# Reshaping a helical minibinder against a putative quinol monooxygenase

An isoleucine on a β-strand offers a partner both a hydrophobic side chain and a backbone open to hydrogen bonding. It lies at the heart of a site on a putative quinol monooxygenase from an unclassified Bradyrhizobium, the target of this 70-residue minibinder. All structures and effects on binding were computed, not measured.

Target sequence: MTDTMMPSEQEQSPAIAAPKDARPVIVTLDMTARNAEALKQHLLTVIPSVTRKAAGQRFSWSTQDPENAARFTLIQEWDSLAQQQGYIAWRTQRGDLTTLLDMLEAPPRIEIREVFDR

Starting binder: SSLDRVEATIRTIESIARGMAATKRRMAEEGASVELRLKLEKLKQEMHMAPLVLPLRIKQHQKDLAEANN

Co-folded model of the target and the binder:
Amino acid sequence: MTDTMMPSEQEQSPAIAAPKDARPVIVTLDMTARNAEALKQHLLTVIPSVTRKAAGQRFSWSTQDPENAARFTLIQEWDSLAQQQGYIAWRTQRGDLTTLLDMLEAPPRIEIREVFDR
Amino acid sequence: SSLDRVEATIRTIESIARGMAATKRRMAEEGASVELRLKLEKLKQEMHMAPLVLPLRIKQHQKDLAEANN
């Protein structure tokens, strides 16, 4: 975490604890880029500096379809769905979620699966 | 075209809304299985994001019209 050099726009991702007995989830986001290189560079910046630092974030993998360079899939595991939902709400409040959405041909398609065994 | 993108976004929002309504009906009729609850949650998240796209596409279309007309 960067510290005292930041301006007064302090950003604190929500400090949500996982609900008791919550199961981890896999969340996938399927995206079609308007510009594949721009989206790729955006993800290379945002995922390590913002997403992976969110409460409950376990991993986030960015993948690209070898047959269609515009098609991307993010594969993420979160300690709970509630924490992932909090992260999305926080990204919306910051305004930088719309930066991502502007790079896409259409809104993302999303899938959510519970992890019952790891 | 930029108009096609606006129209596609609207159709996506309508499809998500229909999916949500259908999922809620199944939950009322069959019970709120894990499968149905997660389907509803993914649709809610899609419905959170899709309307954020629409103003961006409308603005781009408005720019395209201004460049074409005056």

The binder's second helix lay across that isoleucine, target Ile110, and supplied most of the interface. Each step mutated the template, the best binder so far. Mutated residues belong to the binder, in helix 2 unless stated otherwise, and their contact partners belong to the target.

## Step 1: p.Glu46Tyr and p.Leu56Met

Glu46 packed against Ile110 and hydrogen-bonded to its backbone, while Leu56 touched Asp102. Against the target, the pair made for a much worse predicted binder. No reliable pose emerged. Tyrosine may have been too bulky beside the strand, although methionine could also have contributed.

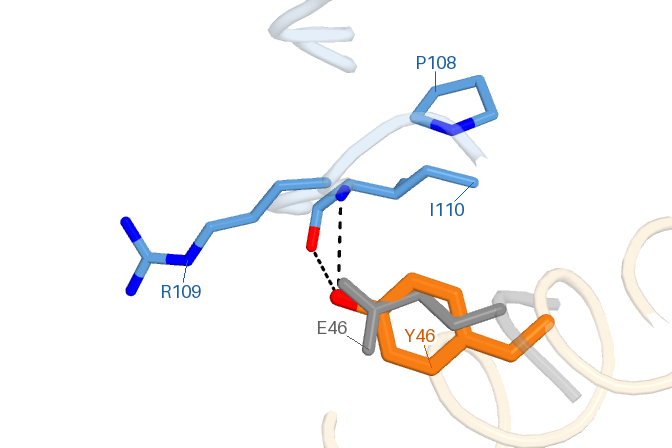
The p.Glu46Tyr mutation, with the old side chain gray, the new one orange, and target Pro108, Arg109 and Ile110 blue. Throughout, dashed lines are the polar contacts of just the one model drawn; the text goes by what most predictions agree on, which may be fewer bonds.

## Step 2: p.Lys42Pro and p.Glu46Arg

Both original residues bonded to the Ile110 backbone, and Lys42 formed a salt bridge with Glu111. Predicted binding worsened sharply, leaving the binder's placement uncertain. Proline probably distorted the helix, and arginine may have been repelled by target Arg109.

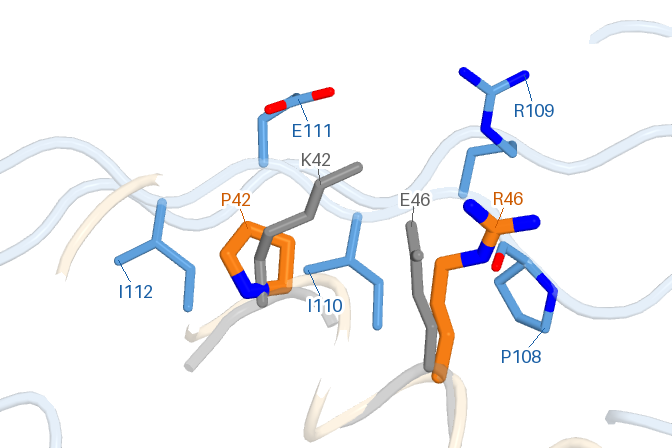
The p.Lys42Pro and p.Glu46Arg mutations, overlaid on the template's pose beside target Pro108 to Ile112.

## Step 3: p.Leu38Lys and p.Glu46Gln

Leu38 rested against Arg113 and Glu114, along the strand from Glu46's partner, Ile110. With these mutations in the sequence, expected affinity was far lower. The complex could not be modelled reliably, but added positive charge plausibly suited this arginine-bearing strand poorly.

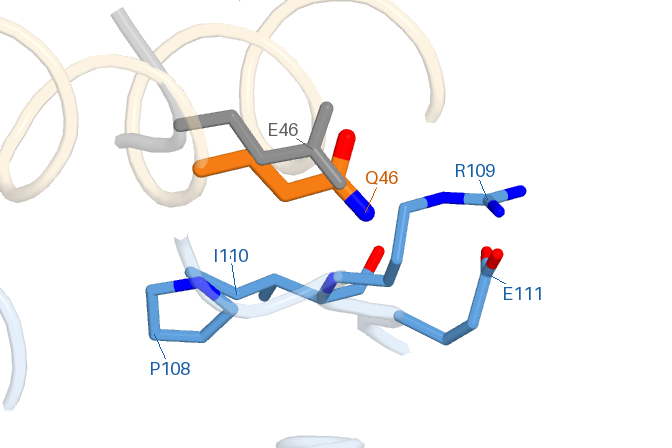
The p.Glu46Gln mutation, overlaid on the template's pose near target Arg109 and Ile110.

## Step 4: p.Leu52Val and p.Leu56Phe

Leu52 touched Thr98 and Leu101, and Leu56 touched Asp102, all on a target helix. The mutant looked like a large setback in the prediction, with no dependable pose. Valine may have reached too little of that helix, or phenylalanine crowded it.

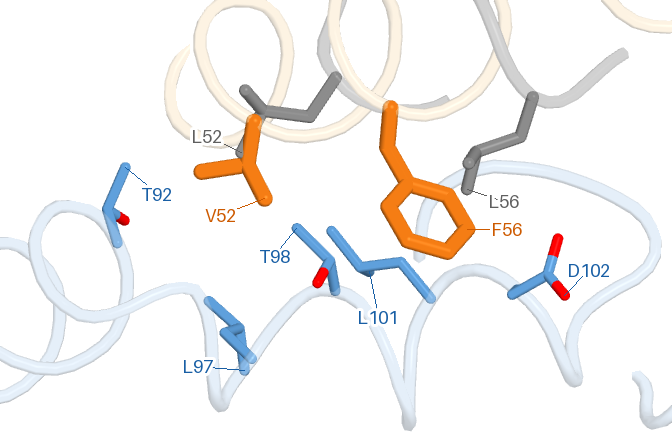
The p.Leu52Val and p.Leu56Phe mutations near target Thr98, Leu101 and Asp102.

## Step 5: p.Lys42Asn and p.Arg57Gly

Lys42 paired with Glu111, while Arg57 paired with Asp102 and bonded to the backbones of Leu101 and Leu104. Relative to the template, the mutations greatly weakened the modelled association. Asn42 bonded to the Ile110 and Ile112 backbones but lacked the salt bridge, and Gly57 made no steady contact. Either loss could have mattered.

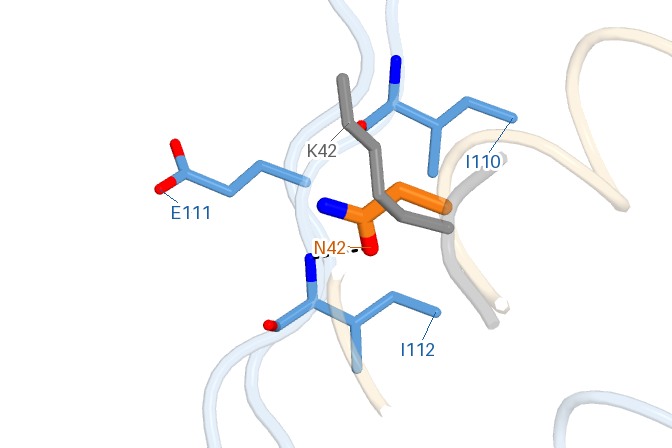
The p.Lys42Asn mutation beside target Ile110, Glu111 and Ile112.

## Step 6: p.Leu38Tyr and p.Leu52Ile

Leu38 met Arg113 and Glu114, and Leu52 met Thr98 and Leu101. Their replacement made for a far worse predicted binder, whose position was unresolved. Both sites may be sensitive to shape, since tyrosine adds bulk and isoleucine branches closer to the backbone.

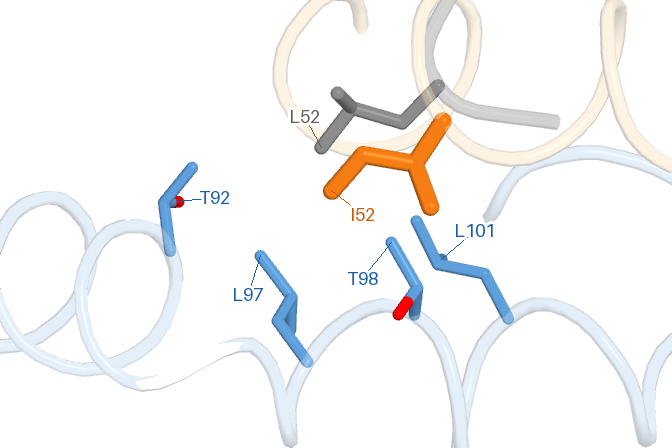
The p.Leu52Ile mutation, overlaid on the template's pose near target Thr98 and Leu101.

## Step 7: p.Arg5Met and p.Arg57Phe

Arg5, in helix 1, touched the like-charged Arg34 and paired with Glu105. Arg57 engaged Leu101, Asp102 and Leu104. Computed binding worsened greatly, and no trustworthy pose remained, perhaps because neither new side chain could reproduce arginine's polar bonds.

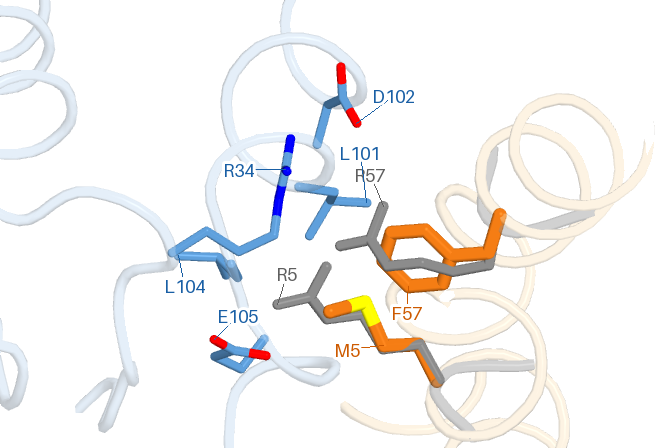
The p.Arg5Met and p.Arg57Phe mutations, overlaid on the template's pose near target Arg34, Asp102 and Glu105.

## Step 8: p.Arg5Asn and p.Glu46Asp

Arg5 reached Arg34 and Glu105, and Glu46 reached Ile110. Once both were shortened, predicted affinity was much lower. Lost reach was a possible cause, but the pose was too uncertain to show it.

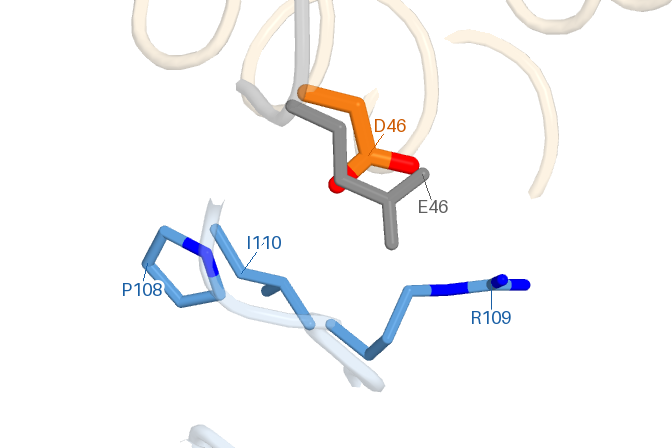
The p.Glu46Asp mutation beside target Pro108, Arg109 and Ile110.

## Step 9: p.Asp4Glu and p.Pro55Asn

Neither Asp4, in helix 1, nor Pro55 steadily touched the target. The modelled mutant looked like an improvement and became the template. The new residues made no steady contact either, but Glu46 gained a salt bridge with Arg109 and Leu56 reached Leu101. Arg57 lost its bonds to Leu101 and Asp102. Removing proline may have relaxed helix 2, although the mutations were not tested separately.

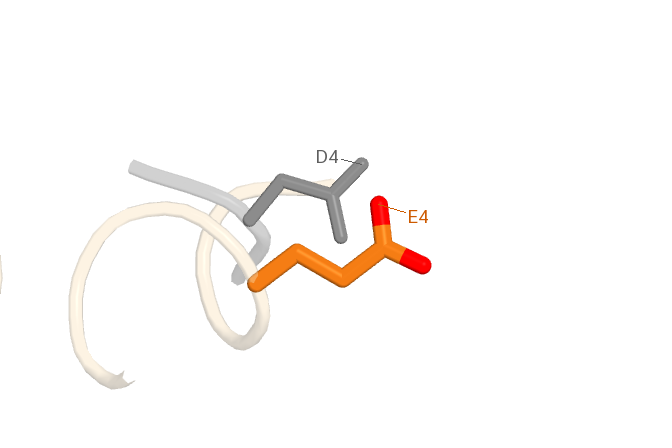
The p.Asp4Glu mutation, with no target residue close enough to draw.

## Step 10: p.Glu46Tyr and p.Val53Gly

Glu46 now engaged Arg109 and Ile110, while Val53 sat against Leu101 and Pro107. Relative to the new template, the pair severely weakened the predicted association and gave no reliable pose. Tyrosine cannot form the salt bridge, and glycine probably cost both packing and helix stability.

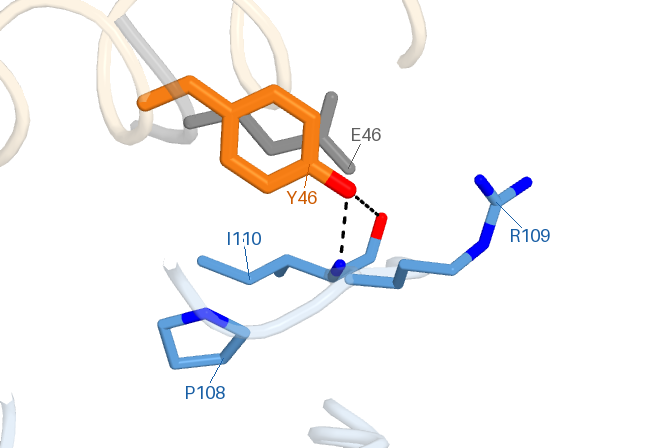
The p.Glu46Tyr mutation near target Pro108, Arg109 and Ile110.

## Step 11: p.Val34Leu and p.Leu38Ile

Val34 grazed Glu114, and Leu38 lay against Arg113 and Glu114. These mutations made for a worse computed binder. Leu34 still only brushed Glu114, whereas Ile38 shifted to Ile112. The lost packing may have outweighed a restored salt bridge from binder Arg57 to Asp102.

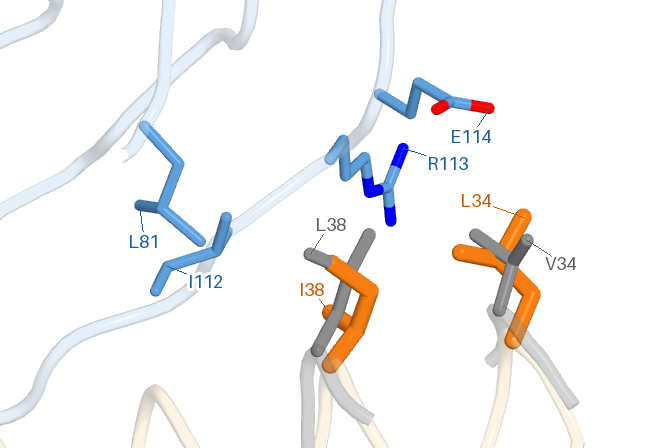
The p.Val34Leu and p.Leu38Ile mutations near target Ile112, Arg113 and Glu114.

## Step 12: p.Glu30Asn and p.Val34Gln

Glu30, in helix 1, had no steady partner, and Val34 scarcely reached Glu114. Predicted binding held about level, and the template was retained. Asn30 stayed out of contact, while Gln34 hydrogen-bonded to Glu114. Such a peripheral bond may gain little over bonding to water.

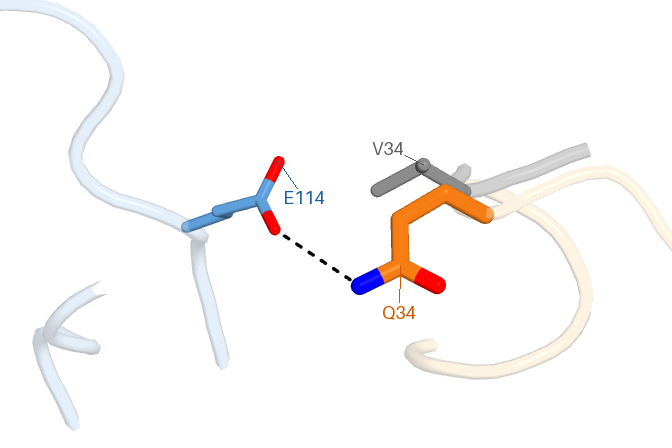
The p.Val34Gln mutation beside target Glu114.

## Step 13: p.Pro51Asn and p.Asn55Gly

Pro51 and Asn55 both lacked steady target contacts. With the mutations in place, expected affinity was higher, and this variant became the template. Neither new residue engaged the target, but binder Glu41 gained packing against Gln85 and Ile112. Losing another proline may have seated the helix better, although direct contacts did not explain the gain and glycine's share was unknown.

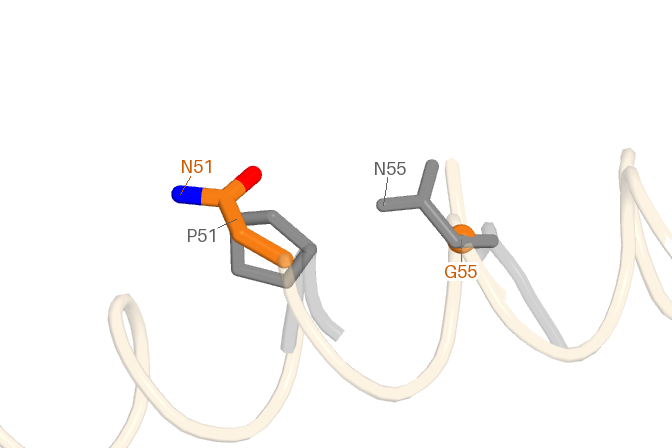
The p.Pro51Asn and p.Asn55Gly mutations, with no target residue near enough to draw.

## Step 14: p.Lys42Glu and p.Met49Ala

Lys42 paired with Glu111, and Met49 nestled among Ile88, Leu97, Leu101, Pro108 and Ile110. In the prediction, the mutant looked like a major step backward and had no settled pose. Glu42 probably repelled Glu111, while alanine would leave the hydrophobic patch largely uncovered.

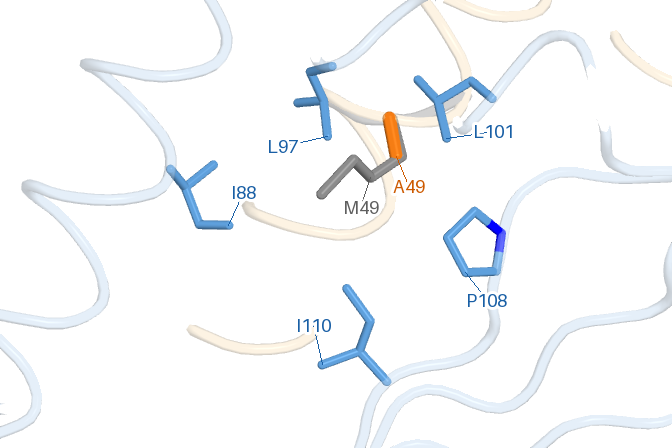
The p.Met49Ala mutation, overlaid on the template's pose among target Ile88, Leu97, Leu101, Pro108 and Ile110.

## Step 15: p.Leu38Met and p.Leu56Glu

Leu38 touched Arg113 and Glu114, while Leu56 now covered Thr98, Leu101 and Asp102. Modelled binding worsened markedly, and the binder could not be placed with confidence. Glutamate beside target Asp102 was a plausible cause, though not an isolated one.

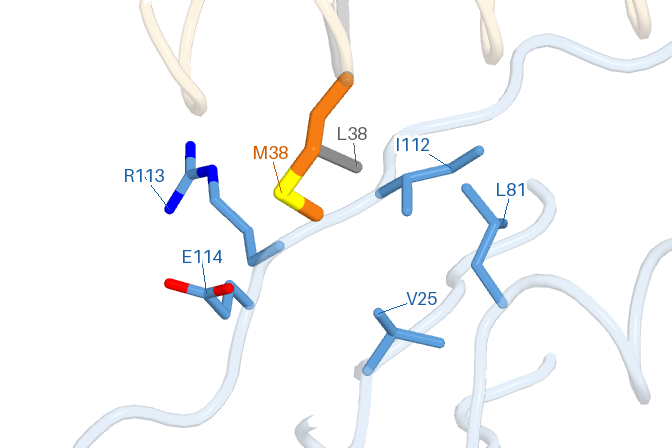
The p.Leu38Met mutation, overlaid on the template's pose near target Ile112, Arg113 and Glu114.

## Step 16: p.Arg5Lys and p.Glu46Asp

Arg5 lay against Arg34, and Glu46 engaged Arg109 and Ile110. Relative to the template, these charge-preserving mutations weakened the computed association. Lys5 paired with Glu105, but Asp46 kept only the Ile110 backbone bond. Aspartate was probably too short to maintain the packing and the Arg109 salt bridge.

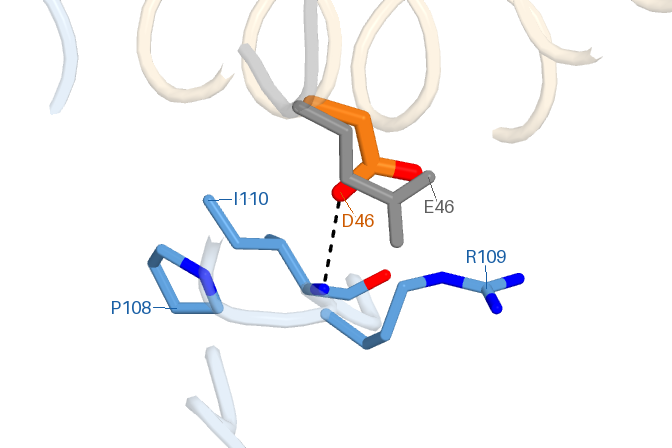
The p.Glu46Asp mutation near target Arg109 and Ile110.

## Step 17: p.Lys42Arg and p.Arg57Ile

Lys42 bonded to Glu111 and the Ile110 backbone, and Arg57 to the backbones of Leu104 and Glu105. The pair made for a much worse predicted binder. Arg42 still packed along the strand but lost the salt bridge and hydrogen bond, and Ile57 had no steady partner. Positive charge alone seemed insufficient to preserve lysine's contacts.

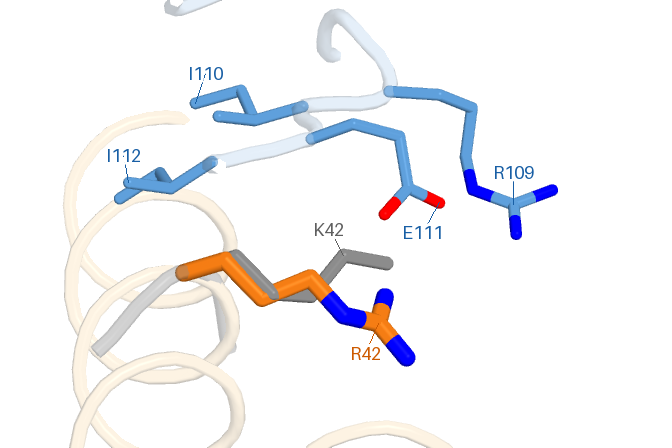
The p.Lys42Arg mutation beside target Arg109 to Ile112.

## The resulting design

The best design came from step 13. It carried p.Asp4Glu, p.Pro51Asn and p.Pro55Gly relative to the start and was predicted to bind far better, with a confidently modelled interface.

Final binder: SSLERVEATIRTIESIARGMAATKRRMAEEGASVELRLKLEKLKQEMHMANLVLGLRIKQHQKDLAEANN

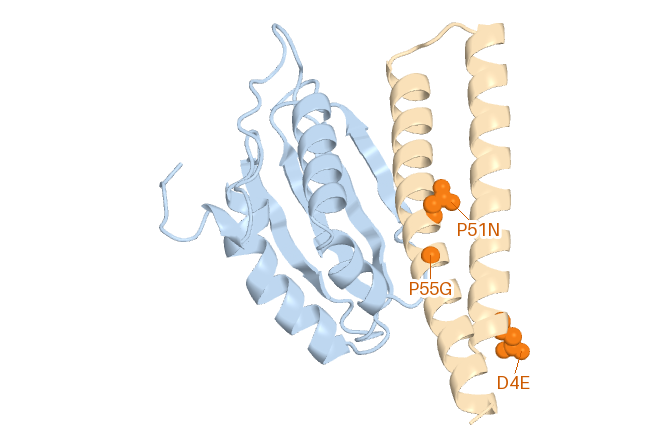
The final complex, with the target pale blue, the binder pale orange and the side chains that differ from the start as orange spheres.

## What this target wants from a binder

Along the target strand, the predictions favored leucine at binder position 38 against Arg113 and Glu114, lysine at 42 for Glu111, and glutamate at 46 for Arg109. The latter two also bonded to the Ile110 backbone. Binder Met49, Leu52, Val53 and Leu56 supplied hydrophobic packing around target Leu101, and Arg57 reached the loop backbone at Leu104 and Glu105. Binder Glu41, Gln45 and His48 hydrogen-bonded to Gln85, Gln84 and Thr92, respectively, but were never varied.

Because mutations came in pairs, individual preferences remain inferences. The predictions favored preserving this binding face and replacing the nearby prolines in helix 2. They disfavored charge reversal or even conservative swaps at 42 and 46, smaller or reshaped hydrophobic side chains at the core of the interface, and loss of arginine at 57.